How does a protein grip a sheet covered in charges? This site, on a PepSY domain-containing protein from Clostridium, is crowded with aspartates and glutamates, interspersed with lysines and a few nonpolar side chains. Charged groups are comfortable in water, so a binder must compensate for the water it displaces.

Our binder is a nanobody, and residues are numbered sequentially along each chain, not by an antibody scheme. The structures are computed, so every effect on binding is a prediction rather than a measurement.

Target sequence: MNNKQTPIRNIGGATEEQGKIISVDQAKEIALKHANLTSDQVTFGKSELDFDDGIQKYYIEFYYNNREHSFEIDANTGKVLANEKD

Starting nanobody: QVQLQESGGGLVQAGGSLRLSCAASGTIRNFNYMGWYRQAPGKEREFVATIFRSGSAYYADSVKGRFTISRDNAKNTVYLQMNSLKPEDTAVYYCAVSVFDRGRGKIRKRYWGQGTQVTVSS

Predicted starting complex, target first:
């Protein structure tokens, strides 16, 4: 069962499926680093990997000081595409 | 509440250019992305281009190298520069924006404009 893999969209033909996306744990660490926090300071909420809007991206959510932090992270590069603190 | 107003559509000959604009108004201003989709008669709406708050841009393969998306965060406006237009680019073009959607069981909420017609004649 390969339900951890997200489909790779490649219109030009056979893809190099061995190209790896970052792990959810790596995405969480990227979000923490962006917020200048460590894992022991936060409580993680939802995390999802989606293919939408032309890319594979992670949604990462954690709570710090009763505030929700939300992130969109490019699953291929680890770049923070958007973030917001509630 | 978000209202989206597209402009810049019209009739153009193949090989020509158009620039679409979409201005967002209302109380929501911190979109994770702004983008463009299109729908030709008898077809489903398809992704064209998106630009994230970070400035990262992504394109459908069919438009790469011909279309350029950009955004002006101060004006809450997204643009689509369409060059080397082809008859197959004929469609209604819809602006879309997305925000984080907290407390609704969904991660994101998306808003759509009413669309602007682009017609490319051969």
């Amino acid at each position: 069962m390969n339900n951890k893999q997200t489909p790779i969209r490649n219109i030009g033909g056979a893809t190099e499926e061995q190209g790896k996306i970052i792990s959810v744990d790596q995405a969480k660490e990227i979000a923490l680093k962006h917020a200048n926090l460590t894992s022991d300071q936060v409580t993680f909420g939802k995390s999802e990997l989606d293919f939408d809007d032309g890319i594979q991206k992670y949604y990462i959510e954690f709570y710090y000081n009763n505030r929700e932090h939300s992130f969109e992270i490019d699953a291929n590069t680890g770049k923070v595409l958007a973030n917001e603190k509630d | 509440q978000v209202q989206l107003q597209e402009s810049g559509g019209g009739l153009v000959q193949a090989g020509g250019s158009l620039r679409l604009s979409c201005a967002a108004s209302g109380t929501i201003r911190n979109f994770n992305y702004m983008g463009w989709y299109r729908q030709a008669p008898g077809k489903e709406r398809e992704f064209v281009a998106t630009i994230f708050r970070s400035g990262s841009a992504y394109y459908a393969d069919s438009v790469k190298g011909r279309f350029t998306i950009s955004r002006d965060n101060a004006k809450n406006t997204v643009y689509l520069q369409m060059n080397s237009l082809k008859p197959e680019d004929t469609a209604v073009y819809y602006c879309a924006v997305s925000v984080f959607d907290r407390g609704r069981g969904k991660i994101r909420k998306r808003y759509w404009g009413q669309g602007t017609q682009v017609t490319v004649s051969s």

## Trial 1: R110K

Problem: Is R110K likely to strengthen binding?

Solution: No, it probably weakens it. Arg110, in the binder's CDR3 loop, forms salt bridges with target Asp52 and Asp53. Lysine keeps only the Asp52 bridge, perhaps because its compact charged tip cannot span both acids. The starting design remains the running best.

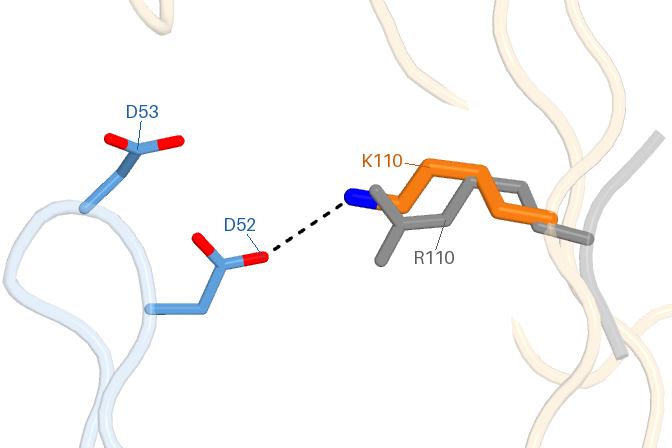
R110K beside target Asp52 and Asp53, with the old side chain gray, the new one orange and target residues blue. These views use one predicted model apiece and draw its polar contacts as dashes; a bond that most other predictions lack is treated as absent in the text.

## Trial 2: F100M

Problem: Which direction does binding move with F100M?

Solution: Sharply downward, in the prediction. CDR3's Phe100 rests against a broad target patch including Tyr59, Phe71, Glu72 and Ala82. Methionine yields no reliable bound structure, suggesting that a flexible chain cannot replace the flat ring.

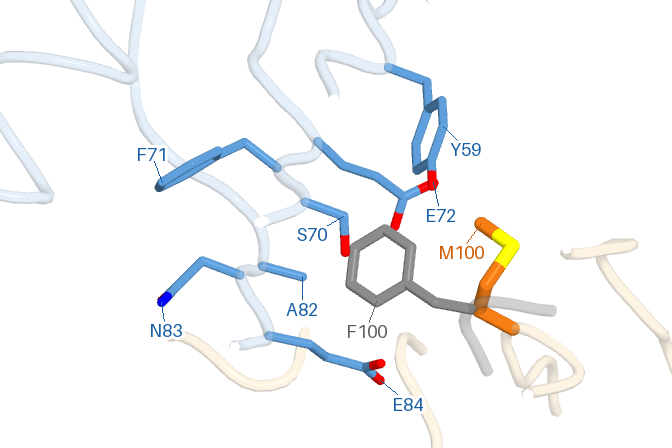
F100M near target Tyr59, Phe71, Glu72 and Ala82.

## Trial 3: N32R

Problem: Does N32R improve recognition of the target?

Solution: No, predicted recognition worsens greatly. CDR1's Asn32 hydrogen-bonds to target Glu72. Arginine makes salt bridges with target Glu72 and Glu84, but binder Ser54 loses its backbone hydrogen bond to target Leu81, and binder Phe100 loses some packing. That disruption may outweigh the new bridges.

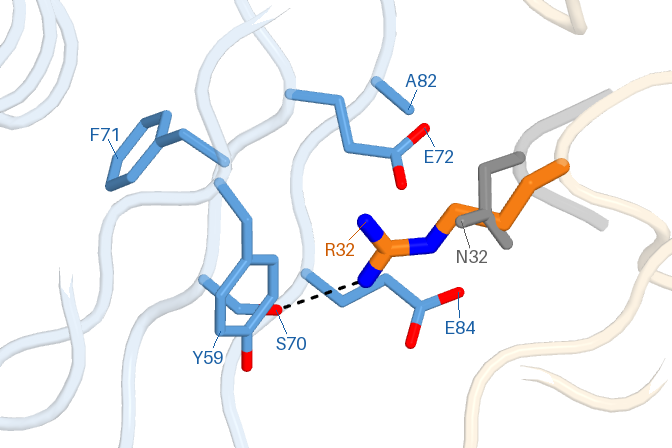
N32R near target Ser70, Glu72, Ala82 and Glu84.

## Trial 4: S56K

Problem: Any binding benefit from S56K?

Solution: None; it is a predicted liability. CDR2's Ser56 hydrogen-bonds to target Lys79. Lysine instead lies against Lys79 and nearby Leu81, probably paying for both the missing bond and the neighboring positive charges.

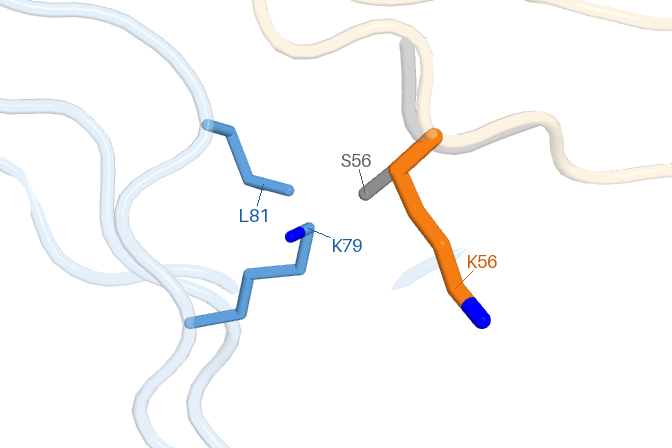
S56K beside target Lys79 and Leu81.

## Trial 5: F100R

Problem: If we swap in F100R, does the binder hold on any differently?

Solution: Yes, its modelled hold loosens. Arginine pairs with target Glu48, Asp50 and Glu72, but approaches positive Lys46 and retains the ring's packing only at target Tyr59. Salt bridges seem a poor substitute for that broad contact.

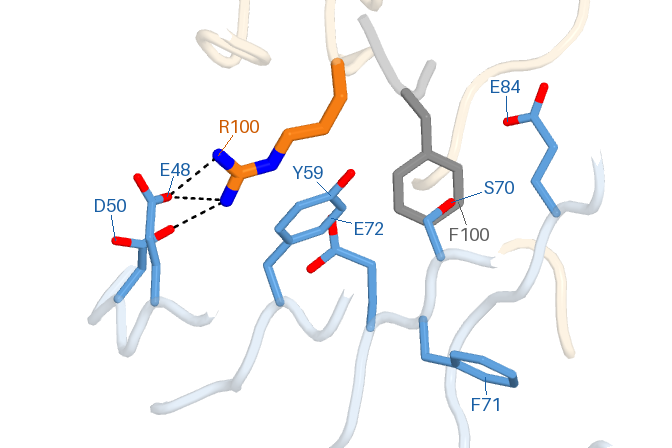
F100R near target Glu48, Asp50, Tyr59 and Glu72.

## Trial 6: N32E

Problem: Suppose N32E were present. Would the nanobody become a poorer binder?

Solution: Yes, a much poorer one is predicted. No dependable complex emerges. Binder Asn32 hydrogen-bonds to target Glu72, so glutamate plausibly turns an attraction into repulsion between acids.

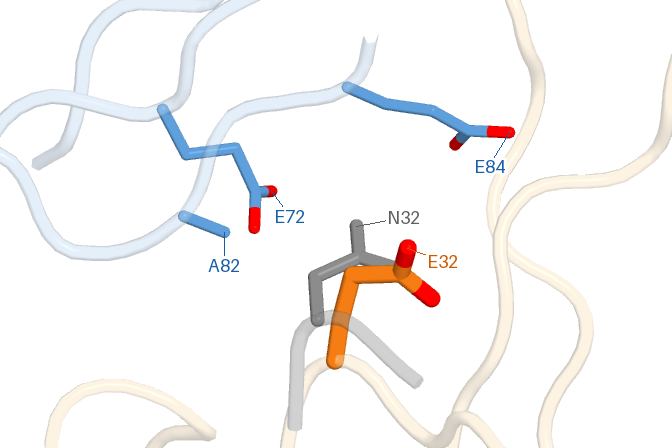
N32E near target Glu72, Ala82 and Glu84.

## Trial 7: F52D

Problem: Is F52D likely to strengthen binding?

Solution: No, it probably weakens it severely. CDR2's Phe52 nestles against target Ile55, Lys57 and Leu81. With aspartate, the nanobody cannot be placed confidently. A short, charged group presumably suits these hydrocarbon surfaces poorly.

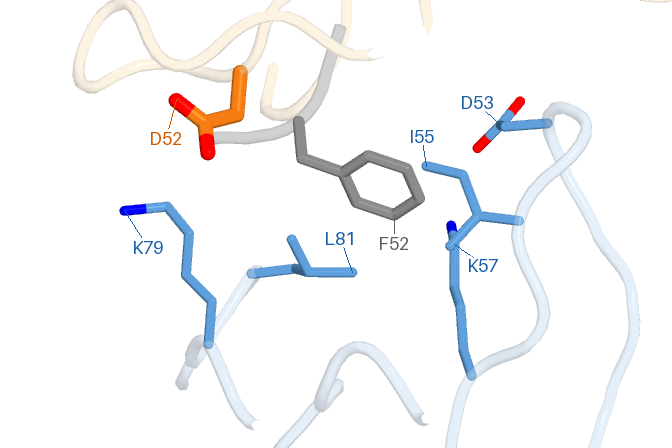
F52D near target Ile55, Lys57 and Leu81.

## Trial 8: R108K

Problem: Which way does binding move with R108K?

Solution: Steeply downward, by prediction. CDR3's Arg108 forms salt bridges with target Asp50 and Glu72. Lysine keeps Glu72 but trades Asp50 for Asp52 and Asp53, while binder Ile107 loses contact with target Glu48 and Tyr59. Preserving charge apparently does not preserve the loop's fit.

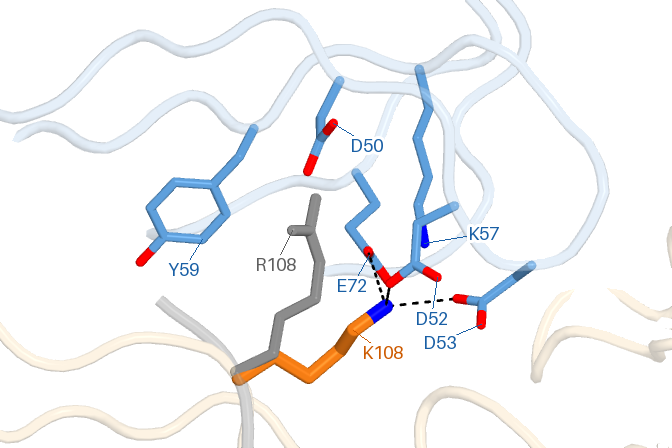
R108K among target Asp50, Asp52, Asp53 and Glu72.

## Trial 9: R102P

Problem: Does R102P confer better recognition of the target?

Solution: No, computed recognition is far worse. CDR3's Arg102 forms salt bridges with target Glu68, Glu84 and Asp86. Proline cannot make these and restricts the backbone; either could explain why no convincing bound arrangement appears.

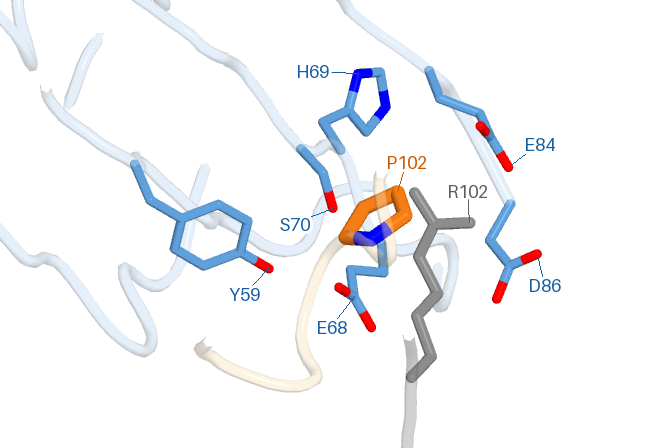
R102P laid onto the earlier design's pose, near target Glu68, Glu84 and Asp86.

## Trial 10: R53L

Problem: Any binding benefit from R53L?

Solution: Yes, a predicted benefit. CDR2's Arg53 touches target Ala82, bonds to the Asn83 backbone and pairs with Glu84. Leucine keeps the Ala82 contact, and both it and binder Ser54 gain hydrogen bonds to the target's Leu81 backbone. Binder Arg29 takes over the Glu84 bridge. The smaller side chain may let CDR2 settle against the strand. R53L joins the running best.

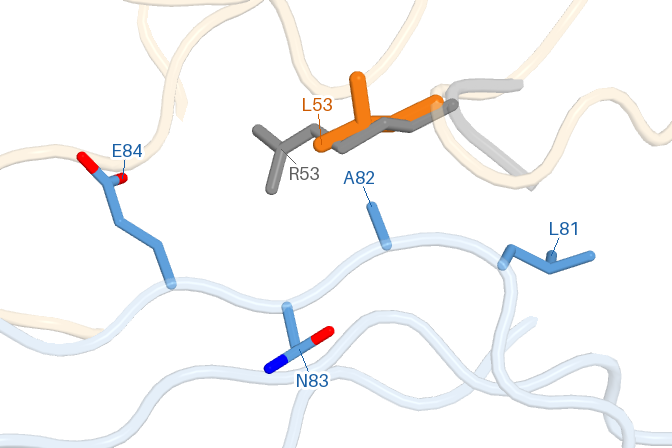
R53L beside target Leu81, Ala82, Asn83 and Glu84.

## Trial 11: R108H

Problem: If we swap in R108H, does the binder's grip change?

Solution: Yes, it is expected to loosen greatly. In the running best, Arg108 pairs with target Glu48, Asp50 and Glu72. Histidine, shorter and mostly neutral, merely rests against Glu72. Losing those bridges seems costly in this design.

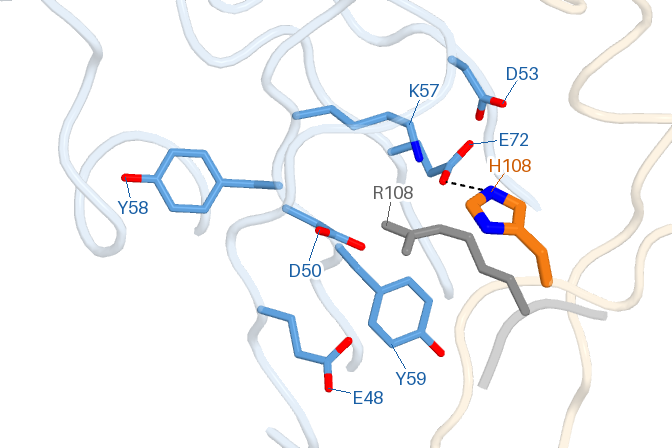
R108H near target Glu48, Asp50, Lys57 and Glu72.

## Trial 12: Y33R

Problem: Suppose Y33R were present. Would this be a poorer binder?

Solution: No, a better one, as modelled. CDR1's Tyr33 has no consistent target contact by this stage. Arginine reaches target Asp52 and Asp53, forming salt bridges despite nearby Lys57, while binder Arg29 loses its bridge. Engaging an idle position probably helps, and Y33R is carried forward.

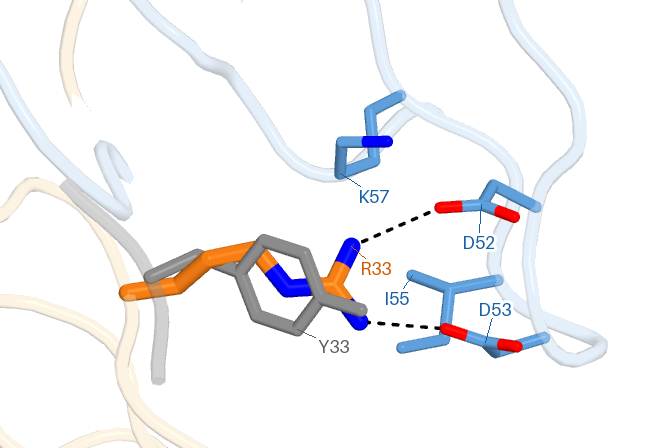
Y33R near target Asp52, Asp53 and Lys57.

## Trial 13: N32Y

Problem: Is N32Y likely to strengthen binding?

Solution: No, it is probably neutral. Tyrosine exchanges asparagine's hydrogen bond to target Glu72 for packing against Glu72 and Ala82. Given the arginine and glutamate results, this position seems to tolerate bulk better than charge. The running best keeps Asn32.

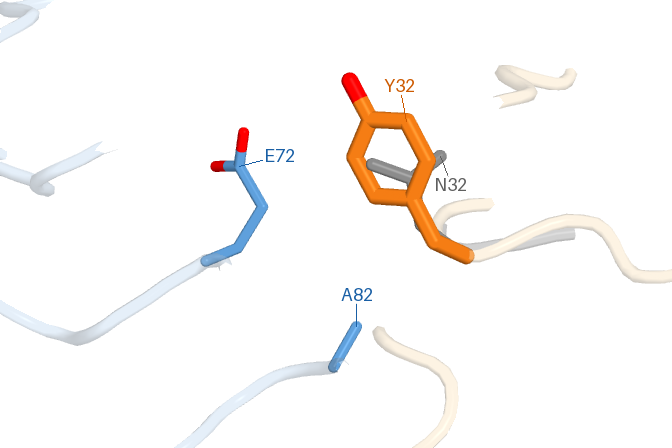
N32Y beside target Glu72 and Ala82.

## Trial 14: L53V/S56D/R108H

Problem: Which direction does binding move with L53V/S56D/R108H?

Solution: Upward, in the prediction. Binder Val53 still touches target Ala82. Binder Asp56 replaces serine's hydrogen bond to target Lys79 with a salt bridge. Binder His108 swaps arginine's bridge to target Glu72 for a hydrogen bond and removes a positive charge near target Lys57.

All three enter the running best, and none can take individual credit. R108H alone was strongly unfavorable in an earlier design, so its effect appears to depend on its surroundings.

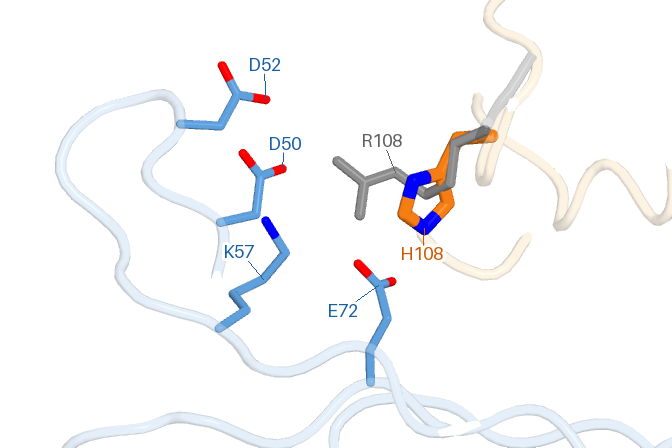
R108H near target Asp50, Asp52, Lys57 and Glu72.

## Trial 15: F52L/V53L/D56I

Problem: Does F52L/V53L/D56I improve recognition of the target?

Solution: No, predicted recognition falls sharply. Binder Leu52 keeps the ring's contact with target Leu81 but not Lys57, binder Leu53 slips off target Ala82, and binder Ile56 only grazes target Lys79, with the salt bridge gone. Binder Ser54 also loses its backbone pairing with Leu81. CDR2 seems to loosen as a whole, though no single change can be blamed.

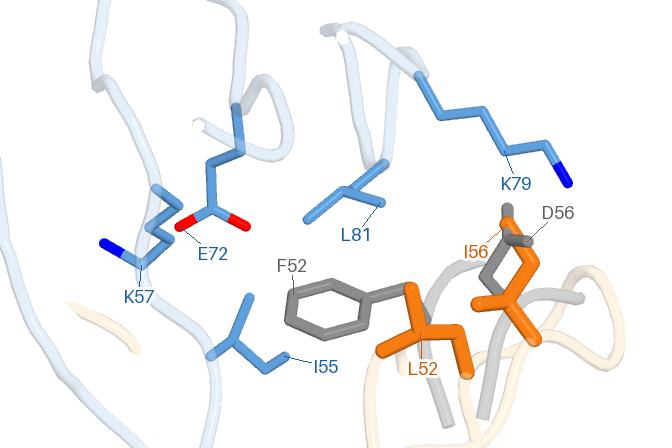
F52L/D56I near target Lys57, Lys79 and Leu81.

## Trial 16: R33N

Problem: Any binding benefit from R33N?

Solution: No benefit and no harm are predicted. Salt bridges to target Asp52 and Asp53 give way to a hydrogen bond with Asp53, and the like-charge encounter with target Lys57 disappears. A polar contact may therefore be enough here. The running best keeps Arg33.

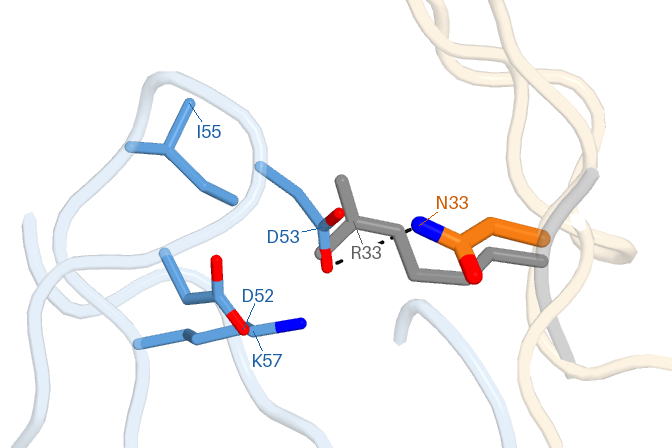
R33N near target Asp52, Asp53 and Lys57.

## Trial 17: H108F

Problem: If we swap in H108F, does the binder hold on any differently?

Solution: Not really; its computed hold is about the same. Phenylalanine loses histidine's hydrogen bond to target Glu72 but still lies against that residue, suggesting the bond is dispensable in this setting. The running best keeps His108.

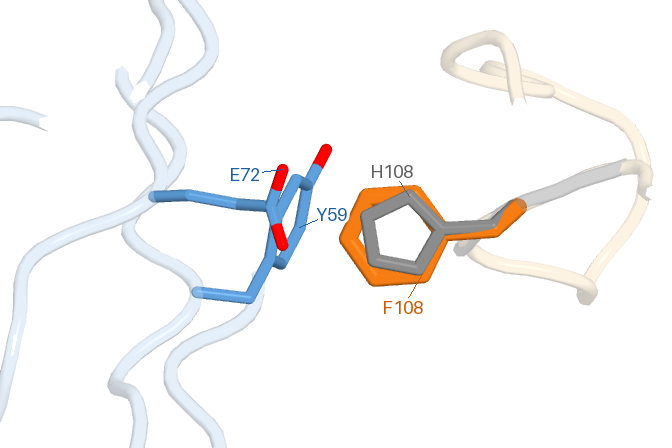
H108F beside target Tyr59 and Glu72.

## Trial 18: T50R/S54D/R104N

Problem: Suppose T50R/S54D/R104N were present. Would the nanobody bind more poorly?

Solution: Yes, far more poorly, by prediction. Beforehand, binder Thr50 just brushes target Ile55, binder Ser54 hydrogen-bonds to the target's Leu81 backbone, and binder Arg104 has no lasting partner. The variant gives no trustworthy complex, so contacts cannot reveal which change is responsible.

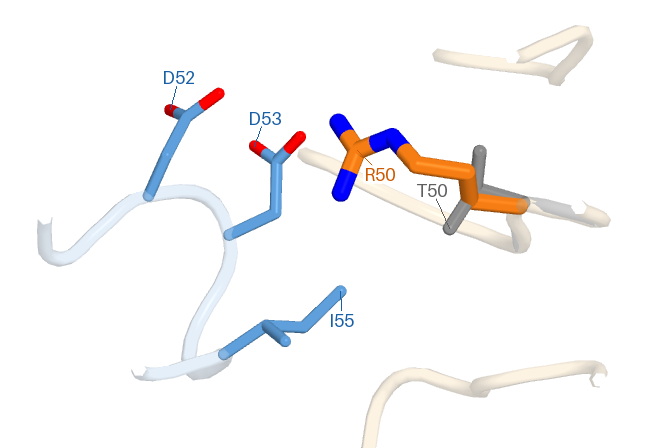
T50R laid onto the earlier design's pose, near target Asp52, Asp53 and Ile55.

## What the target asks for

The overall best design comes from trial 14. It carries Y33R/R53V/S56D/R108H, has a confidently modelled interface and is predicted to bind far better than the start.

Final nanobody: QVQLQESGGGLVQAGGSLRLSCAASGTIRNFNRMGWYRQAPGKEREFVATIFVSGDAYYADSVKGRFTISRDNAKNTVYLQMNSLKPEDTAVYYCAVSVFDRGRGKIHKRYWGQGTQVTVSS

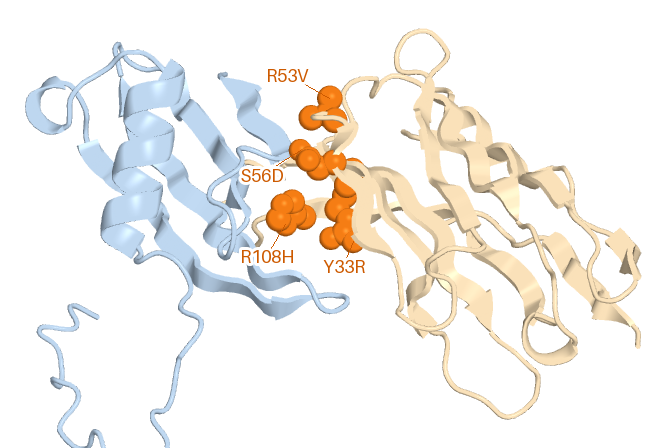
The final complex, with the target pale blue, the binder pale orange and side chains that differ from the start as orange spheres.

The predictions favor aromatic anchors on the binder: Phe100 across the target's sheet and Phe52 against target Leu81. They also favor binder Arg102 and Arg110 facing the target's acidic clusters, and a polar or positive side chain at binder position 33 that reaches target Asp53.

Along CDR2, the favored arrangement has a modest nonpolar residue at position 53, Ser54 bonded to the target's backbone, and serine or aspartate at position 56 facing target Lys79. Binder position 108 depends on context: arginine is preferred in the earlier designs, while histidine and phenylalanine serve about equally in the final one.

On the binder, the predictions argue against either charge at position 32, lysine at 56, 108 or 110, proline at 102, and giving up the aromatic anchors. Even on this acidic surface, they disfavor extra salt bridges that come at the expense of existing packing and backbone hydrogen bonds.